# Remodelling a nanobody interface on a DUF6714 family protein

Target, a DUF6714 family protein from *Enterobacter bugandensis*: MKKSIIVCMIHSAFNHPYVNLDHSEEWIRQLTPKAFSYYLPAYLKLIIDHYYDIDALTDTIISMLTPSLTNGSPRKTWINKNLNYFDIKQKEIIALALQYIYKQHSDQNAYHALNVYWNNFLGDKKRDNSEIYA

Starting binder, a nanobody of 115 residues: EVQLVESGGGLVQAGESLRLSCAASGSISGAEFTGWYRQPPGKQREGVAAIFSDGSTYYAESVKGRFAISKANAKNTVYLQMNSLRPEDTAVYYCKVQLGFDAYWGQGTQVTVSS

Co-folded model of the target and the binder:
């Protein structure tokens, strides 16, 4: 998939203007699930456009989209709340963005996120299964 | 904060093997995953292998069947066994540990494979 196509899909699916971003991992980690969902389209565009310039930020953003494989953590609760702010079409676009990042850069955070959750929204396996995230 | 130190790099001939080690200064048993990246000369860094908290693994297609990742939680160490090395495997190899939302990186170890 071309970079320009995925960026257009992100813009269309979230239907709001990109905003100025704070690039600090510390600031991003302090966001509420709702606030993170608001900034996510802009962060995904930033990763796609500037992957090699923002590497540490990429790891933080993608990890915040990745349900933990370990049980019973406050992080699971935070991530589950965040994922509830996206409709199925928006989740499909996030999954396509993660697939692009993985395919273009062999990004292991993107690979992990896809395997844990986001592959469910690609191809014939489109479904919203919040039980994977508990 | 976790510090990572890679070792085991060097100069080898094509077809030979190397084993890389990545020693962590603290526990890595809680990591979401641990893995290896490499940066070939004049190229961008690329993912090579990872091991996840559920024991599953990832390998780049270019190394599948030749490289094996493993983790020794009791030693806080991640290994990369590299067999049947090729000149195109020449790169600086970096260890990565994902602990929650934070990624920790080593400084890298050079692997050079001559024909």
């Amino acid at each position: 998939m071309k970079k320009s196509i995925i960026v257009c899909m992100i813009h269309s699916a979230f239907n709001h203007p990109y905003v100025n971003l704070d690039h600090s991992e510390e600031w991003i980690r302090q966001l509420t699930p709702k606030a993170f969902s608001y900034y996510l389209p802009a962060y995904l565009k930033l990763i796609i456009d500037h992957y090699y310039d923002i590497d540490a930020l990429t790891d933080t953003i993608i990890s915040m989209l990745t349900p933990s494989l370990t049980n019973g953590s406050p992080r699971k609760t935070w991530i589950n709340k965040n994922l509830n702010y996206f409709d199925i079409k928006q989740k499909e676009i996030i999954a396509l963005a993660l697939q692009y990042i993985y395919k273009q850069h062999s990004d292991q955070n993107a690979y992990h996120a896809l395997n844990v959750y986001w592959n469910n929204f690609l191809g014939d396996k489109k479904r919203d299964n919040s039980e994977i995230y508990a | 904060e976790v510090q990572l130190v890679e070792s085991g790099g060097g100069l080898v001939q094509a077809g030979e093997s190397l084993r890389l080690s990545c020693a962590a200064s603290g526990s890595i048993s809680g990591a979401e995953f641990t893995g290896w990246y490499r940066q070939p000369p004049g190229k961008q860094r690329e993912g090579v292998a990872a091991i996840f908290s559920d024991g599953s693994t990832y390998y780049a297609e270019s190394v599948k069947g030749r490289f094996a990742i493993s983790k020794a939680n009791a030693k806080n160490t991640v290994y990369l066994q590299m067999n049947s090395l090729r000149p195109e495997d020449t790169a600086v190899y970096y260890c990565k540990v994902q602990l929650g939302f934070d990624a920790y990186w080593g400084q890298g170890t050079q692997v050079t494979v001559s024909s």

## The site and the starting interface

Residues are numbered sequentially along each chain, so the nanobody numbers do not follow a standard antibody scheme. All structures were modelled, and every effect reported here rests on how a structure prediction model scored the interface, not on a measurement.

The starting nanobody met the target with all three CDRs and part of its framework. In CDR1, F33 lay against target residues Q108, N109 and H112, while E32 hydrogen-bonded to S68. In CDR2, A50 sat on Q108, F52 on Y111 and H112, and Y58 on Y102 and Y111; D54 touched L69. CDR3 brought charge and bulk together: K96 formed a salt bridge with D59 and a hydrogen bond to N109, Q98 also bonded to N109, D102 paired with R29, and F101 packed among R29, S63, M64 and R75. From the framework, R45 paired with D55, Y37 packed on Q108, and the backbones of W36 and A49 hydrogen-bonded to Q108. The target surface was thus mixed, with acidic, basic, polar and aromatic residues close together.

## The CDR2 edge, the CDR1 tip and the CDR3 base

The first variant combined Y58W, at the end of CDR2, with Q98P, in CDR3. It was far less likely to bind, by the model, and the parent sequence stayed as it was. In the parent sequence Y58 packed on Y102 and Y111, and Q98 hydrogen-bonded to N109. The model found no dependable placement for the variant, so there were no new contacts to compare. Proline cannot offer the polar side chain that glutamine used at N109, which may have contributed, but the two mutations were not separated.

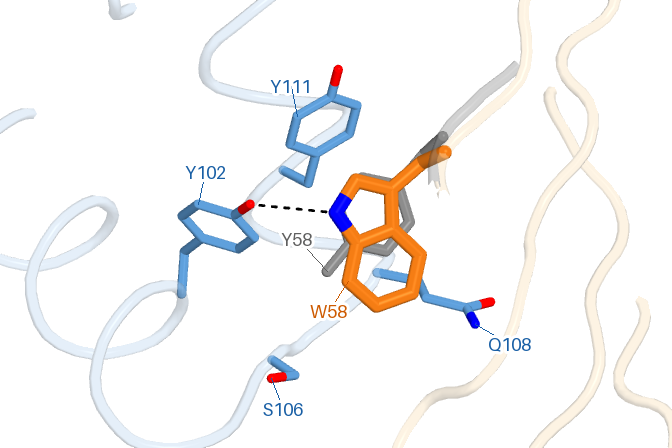
Close-up of Y58W with target residues Y102, S106, Q108 and Y111; the old side chain is gray, the new one orange and the target blue. Throughout, dashed lines are the polar contacts of just the one model drawn; the text follows the consensus of the predictions, so the two can differ.

Y58N was next joined to K96R, at the base of CDR3. Predicted affinity fell, and neither mutation was kept. N58 still packed on Y102 and Y111 and added hydrogen bonds to Y102 and Q108. R96 held the salt bridge with D59 but lost the hydrogen bond to N109; Q98 lost its bond to N109 as well, and the backbone of F101 lost its bond to T60. The weakening may reflect this lost polar network around CDR3, though the pair does not show which mutation was responsible.

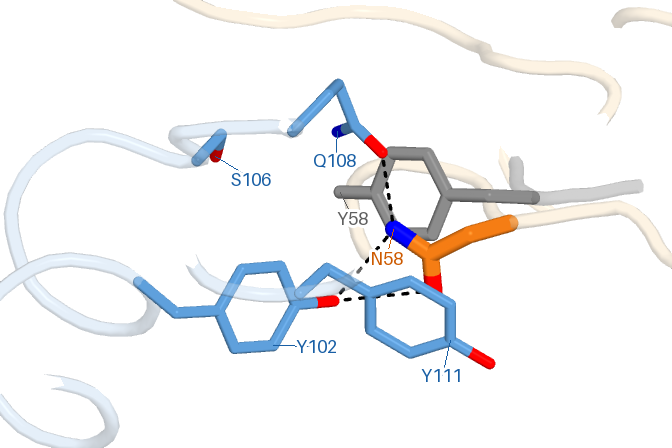
Close-up of Y58N with target residues Y102, S106, Q108 and Y111.

E32S, a single mutation in CDR1, left predicted affinity about where it was, and the parent sequence was retained. The glutamate had hydrogen-bonded to S68; the shorter serine made only slight contact with H112. D54 also lost its packing on L69, and F101 its packing on R29. That so little changed suggests the polar contact at S68 contributed little to the predicted binding.

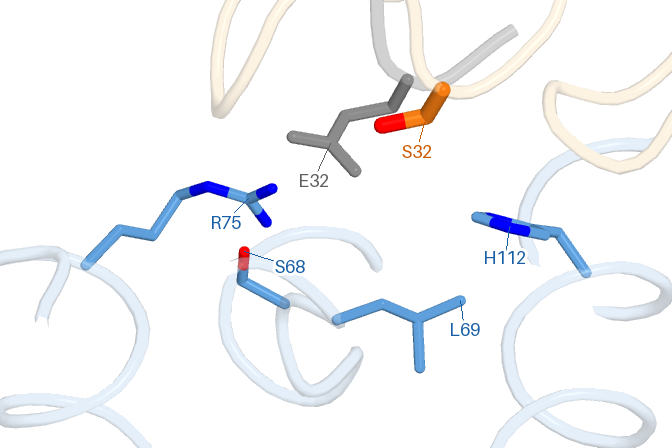
Close-up of E32S with target residues S68, L69, R75 and H112.

The next variant carried Y58S together with G100Y, in the middle of CDR3. It was predicted to bind more weakly, so the parent sequence remained unchanged. S58 kept packing on Y111 and gained a hydrogen bond to Q108, but no longer reached Y102. At position 100, glycine had only grazed S63 and R75, whereas tyrosine packed on S73 and P74. The backbone bond from F101 to T60 disappeared. A bulky residue beside F101 may have disturbed that part of the loop, but the loss of the tyrosine at 58 could equally have mattered.

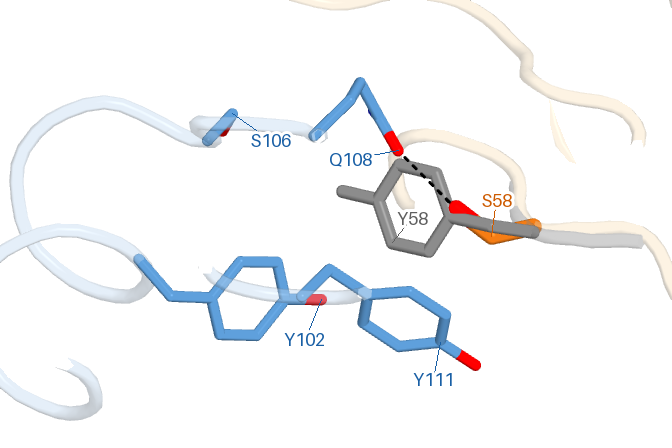
Close-up of Y58S with target residues Y102, S106, Q108 and Y111.

## The CDR2 tip and the R29 side of CDR3

S53T, at the tip of CDR2, was paired with F101L in CDR3. Together they made no real difference to predicted affinity, and neither was carried forward. Serine 53 had only brushed L69, and threonine had no steady contact with the target. L101 still packed on R29, S63, M64 and R75, exchanging its backbone bond to T60 for one to R29. Q98 gained a hydrogen bond to S63, while D54 lost L69. Leucine is also hydrophobic, which probably explains why it could stand in for phenylalanine here.

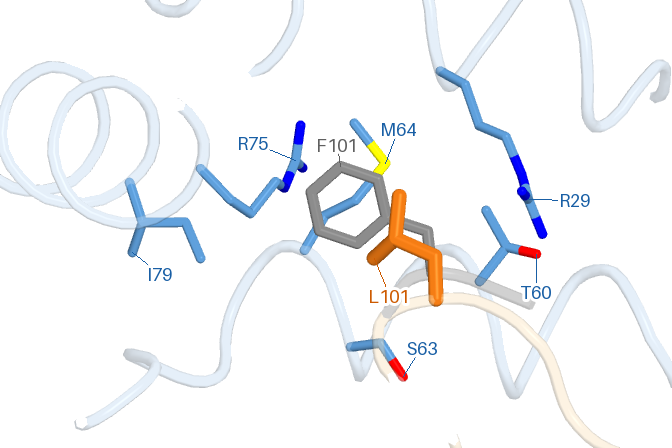
Close-up of F101L with target residues R29, T60, S63, M64, R75 and I79.

With S53E alone, binding was predicted to be neither stronger nor weaker in any meaningful way, and the parent sequence again stood. The longer, acidic side chain made only glancing contact with L69 and T70, and D54 lost its packing on L69. Neither of those target residues is charged, so the new carboxylate probably had no strong partner.

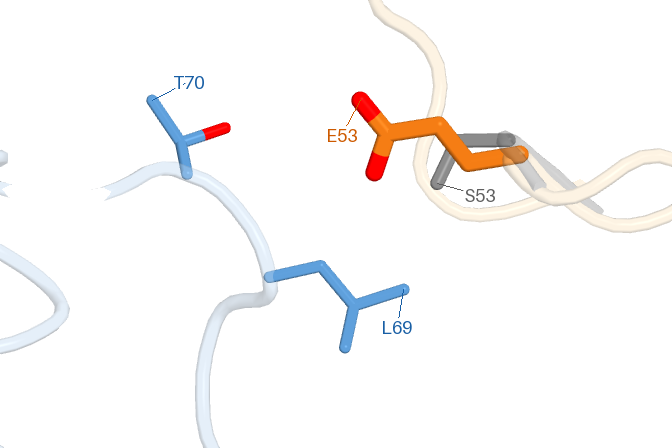
Close-up of S53E with target residues L69 and T70.

E32N was then combined with D102F, a CDR3 mutation facing R29. By the model, the variant was about as likely to bind as the parent sequence, which was kept. N32 lost the bond to S68 and scarcely met H112. D102 had formed a salt bridge with R29; F102 packed on the same arginine instead. D54 lost L69, and K96 lost its hydrogen bond to N109. Packing by the aromatic ring may have made up for the missing charge pair, although E32N could have masked a small effect.

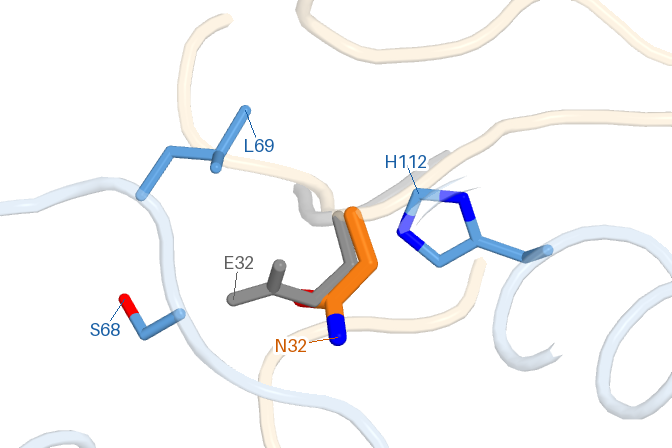
Close-up of E32N with target residues S68, L69 and H112.

A further variant joined E32D to Y58N. Its predicted affinity was essentially unchanged, and the parent sequence was not replaced. D32, one carbon shorter than glutamate, lost S68 and only skimmed H112. N58 packed on Y111 and hydrogen-bonded to Y102 and Q108. Elsewhere, the backbone bonds from W36 and A49 to Q108 were lost, as was the contact between D54 and L69. The new polar contacts at 58 may have offset those losses. Since Y58N was tolerated in this setting, K96R becomes the likelier source of the earlier drop seen with Y58N, though not a proven one.

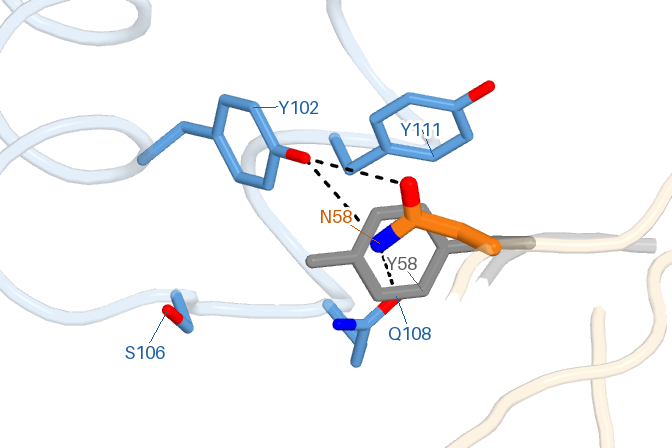
Close-up of Y58N with target residues Y102, S106, Q108 and Y111.

## The Q108 contact and the hydrophobic positions

A50K placed a long, charged side chain where a small alanine in CDR2 had packed on Q108. The model predicted a drastic loss of binding, and the mutation was discarded. No reliable pose emerged, so the new contacts are unknown. Lysine is much larger than alanine and carries a charge, and this close contact probably had no room for it.

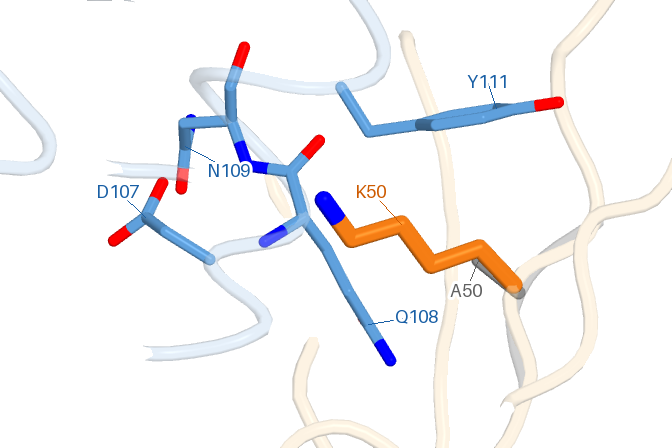
Close-up of A50K, laid onto the earlier design's pose, with target residues D107, Q108, N109 and Y111.

Two hydrophobic residues changed together in the next variant: F33L in CDR1 and F101W in CDR3. The pair was predicted to strengthen binding and became the new parent sequence. L33 kept Q108 and N109 but gave up H112. W101 retained R29, S63, M64 and R75 and added W78, while the backbone bond to T60 was lost. The larger aromatic surface of tryptophan is a plausible source of the gain, but F33L was never tested apart from it.

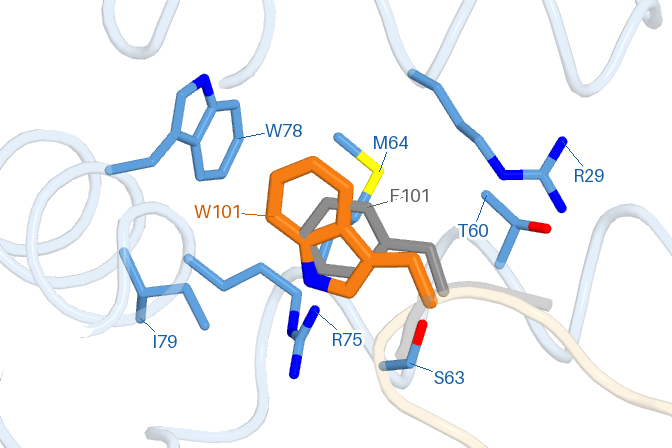
Close-up of F101W with target residues R29, T60, S63, M64, R75, W78 and I79.

On this new parent sequence, A50V was combined with Y58M. Predicted affinity collapsed, and both mutations were dropped. A50 had packed on Q108, and Y58 on Y102, Q108 and Y111; the variant gave no trustworthy pose in which to look for replacements. Valine's extra bulk at 50 may have crowded Q108, as lysine's may have done, but Y58M could also have contributed.

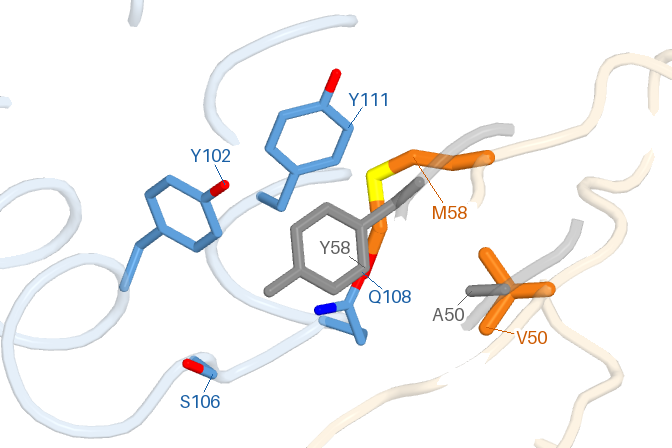
Close-up of Y58M and A50V with target residues Y102, S106, Q108 and Y111.

## Position 58, the CDR3 charges and the CDR1 contact

Y58Q was introduced with G100D, again pairing the end of CDR2 with the middle of CDR3. This variant was more likely to bind, by the model, and both mutations passed into the parent sequence. Q58 packed on Y111 alone, having lost Y102 and Q108, and D100 barely met S63. These contacts do not explain the improvement. An acidic residue in a loop that lies near R29 and R75 may have been favorable through its charge, but the share owed to each mutation is unknown.

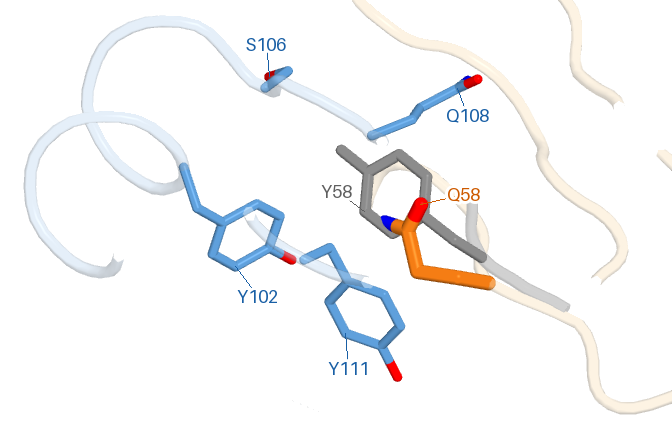
Close-up of Y58Q with target residues Y102, S106, Q108 and Y111.

K96I replaced the basic residue at the base of CDR3 with a hydrophobic one. It was predicted to weaken binding severely, and K96 was restored. The lysine had formed a salt bridge with D59 and a hydrogen bond to N109; for the isoleucine, no confident placement was obtained. Isoleucine can make neither interaction through its side chain, which probably left the acidic D59 without its partner.

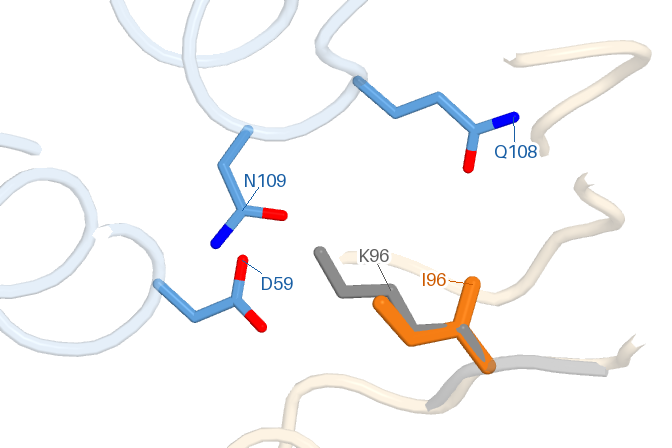
Close-up of K96I, laid onto the earlier design's pose, with target residues D59, Q108 and N109.

Two neighbors in CDR2 were then altered, F52I and S53G. Predicted affinity declined, and the parent sequence was left alone. I52 still packed on Y111 and H112 and even reached N115, G53 made faint contact with L69 and H112, and the backbone of W101 gained a bond to R29. The contact list therefore does not account for the decline. Losing the aromatic ring beside Y111 and H112 is one possible reason, with S53G a second, unseparated change.

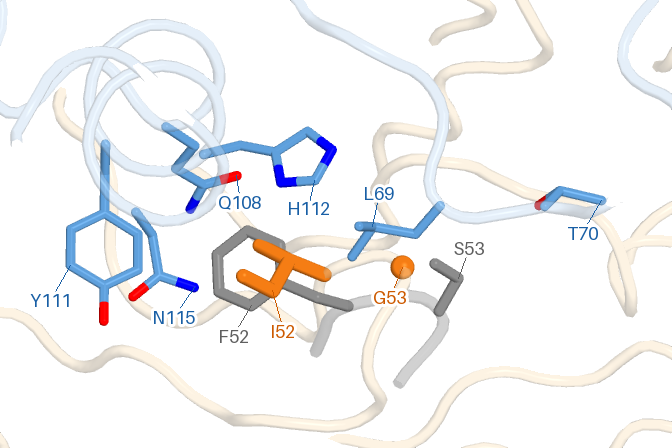
Close-up of F52I and S53G with target residues L69, T70, Q108, Y111, H112 and N115.

L33V made a small trim to the CDR1 side chain. On its own it raised predicted affinity, and V33 entered the parent sequence. Leucine had packed on Q108 and N109; valine packed on Q108 and H112. Q98 now packed on N109, and the backbone of W101 hydrogen-bonded to R29. The smaller side chain may have let the neighboring loops settle better against the target.

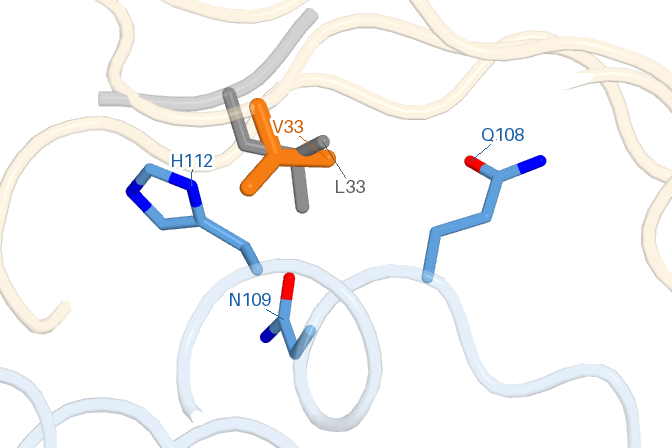
Close-up of L33V with target residues Q108, N109 and H112.

In this parent sequence D100 packed on R75 and formed a salt bridge with it. A50V was now tried with D100E. The result was a steep fall in predicted affinity, and neither mutation was adopted. V50 still packed on Q108, but V33 lost that residue, as did the backbone of W36 and the side chain of Y37. E100 packed on R75 without the salt bridge. V33 gained N109, and Q58 a hydrogen bond to Y102. The added bulk at 50 may have pushed neighboring residues off Q108, while the lost charge pair at 100 is a second possible cause.

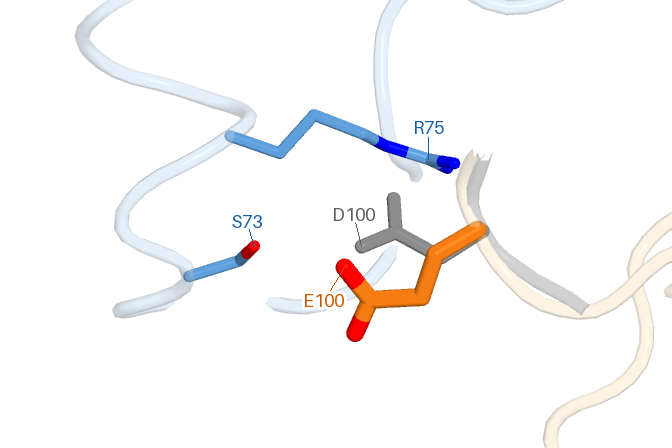
Close-up of D100E with target residues S73 and R75.

## The resulting design

The best design overall was the parent sequence carrying F33V, Y58Q, G100D and F101W relative to the start. It was predicted to bind far more strongly than the starting nanobody, with a confident modelled interface.

Best design: EVQLVESGGGLVQAGESLRLSCAASGSISGAEVTGWYRQPPGKQREGVAAIFSDGSTQYAESVKGRFAISKANAKNTVYLQMNSLRPEDTAVYYCKVQLDWDAYWGQGTQVTVSS

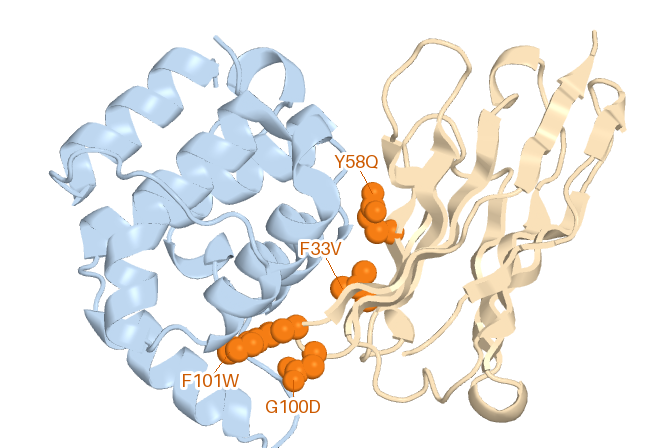
The whole final complex, with the target pale blue, the binder pale orange and the side chains that differ from the start shown as orange spheres.

## What this target wants from a binder

The predictions favor a binder that fits closely around the target's Q108, answers its acidic D59 and fills the surface around R29, M64 and W78. Position 50 should stay small: alanine suited Q108, lysine alone was strongly disfavored, and both variants with valine fared very poorly, though each carried a second mutation. At position 33 a compact hydrophobic residue is favored. Valine improved on leucine in a direct comparison, while the earlier step from phenylalanine to leucine came with another change.

Position 96 calls for a lysine that can meet both D59 and N109. Isoleucine was strongly disfavored; arginine kept the salt bridge, but its variant was weaker and included Y58N. Position 101 wants a broad hydrophobic side chain. Tryptophan accompanied a gain, and leucine was tolerated alongside S53T. At position 100, aspartate is the favored choice and can pair with R75, whereas the variants with tyrosine or glutamate did worse, always in company with another mutation.

Position 58 does not need an aromatic residue. Glutamine was part of an improvement, asparagine gave mixed results depending on its partner, and serine, tryptophan and methionine appeared only in weaker pairs. Phenylalanine at 52 is best kept, with the caution that its one replacement was coupled to S53G. Positions 32 and 53 offer little leverage: several substitutions there left predictions unchanged, even when contacts to S68 or L69 were lost. Position 102 tolerated phenylalanine in place of aspartate, in a pair with E32N, so its salt bridge with R29 may not be essential.

The framework contacts, including R45 with D55 and Y37 with Q108, were never mutated, so their importance remains untested. Above all, the predictions advise against bulk at position 50 and against removing the positive charge at 96.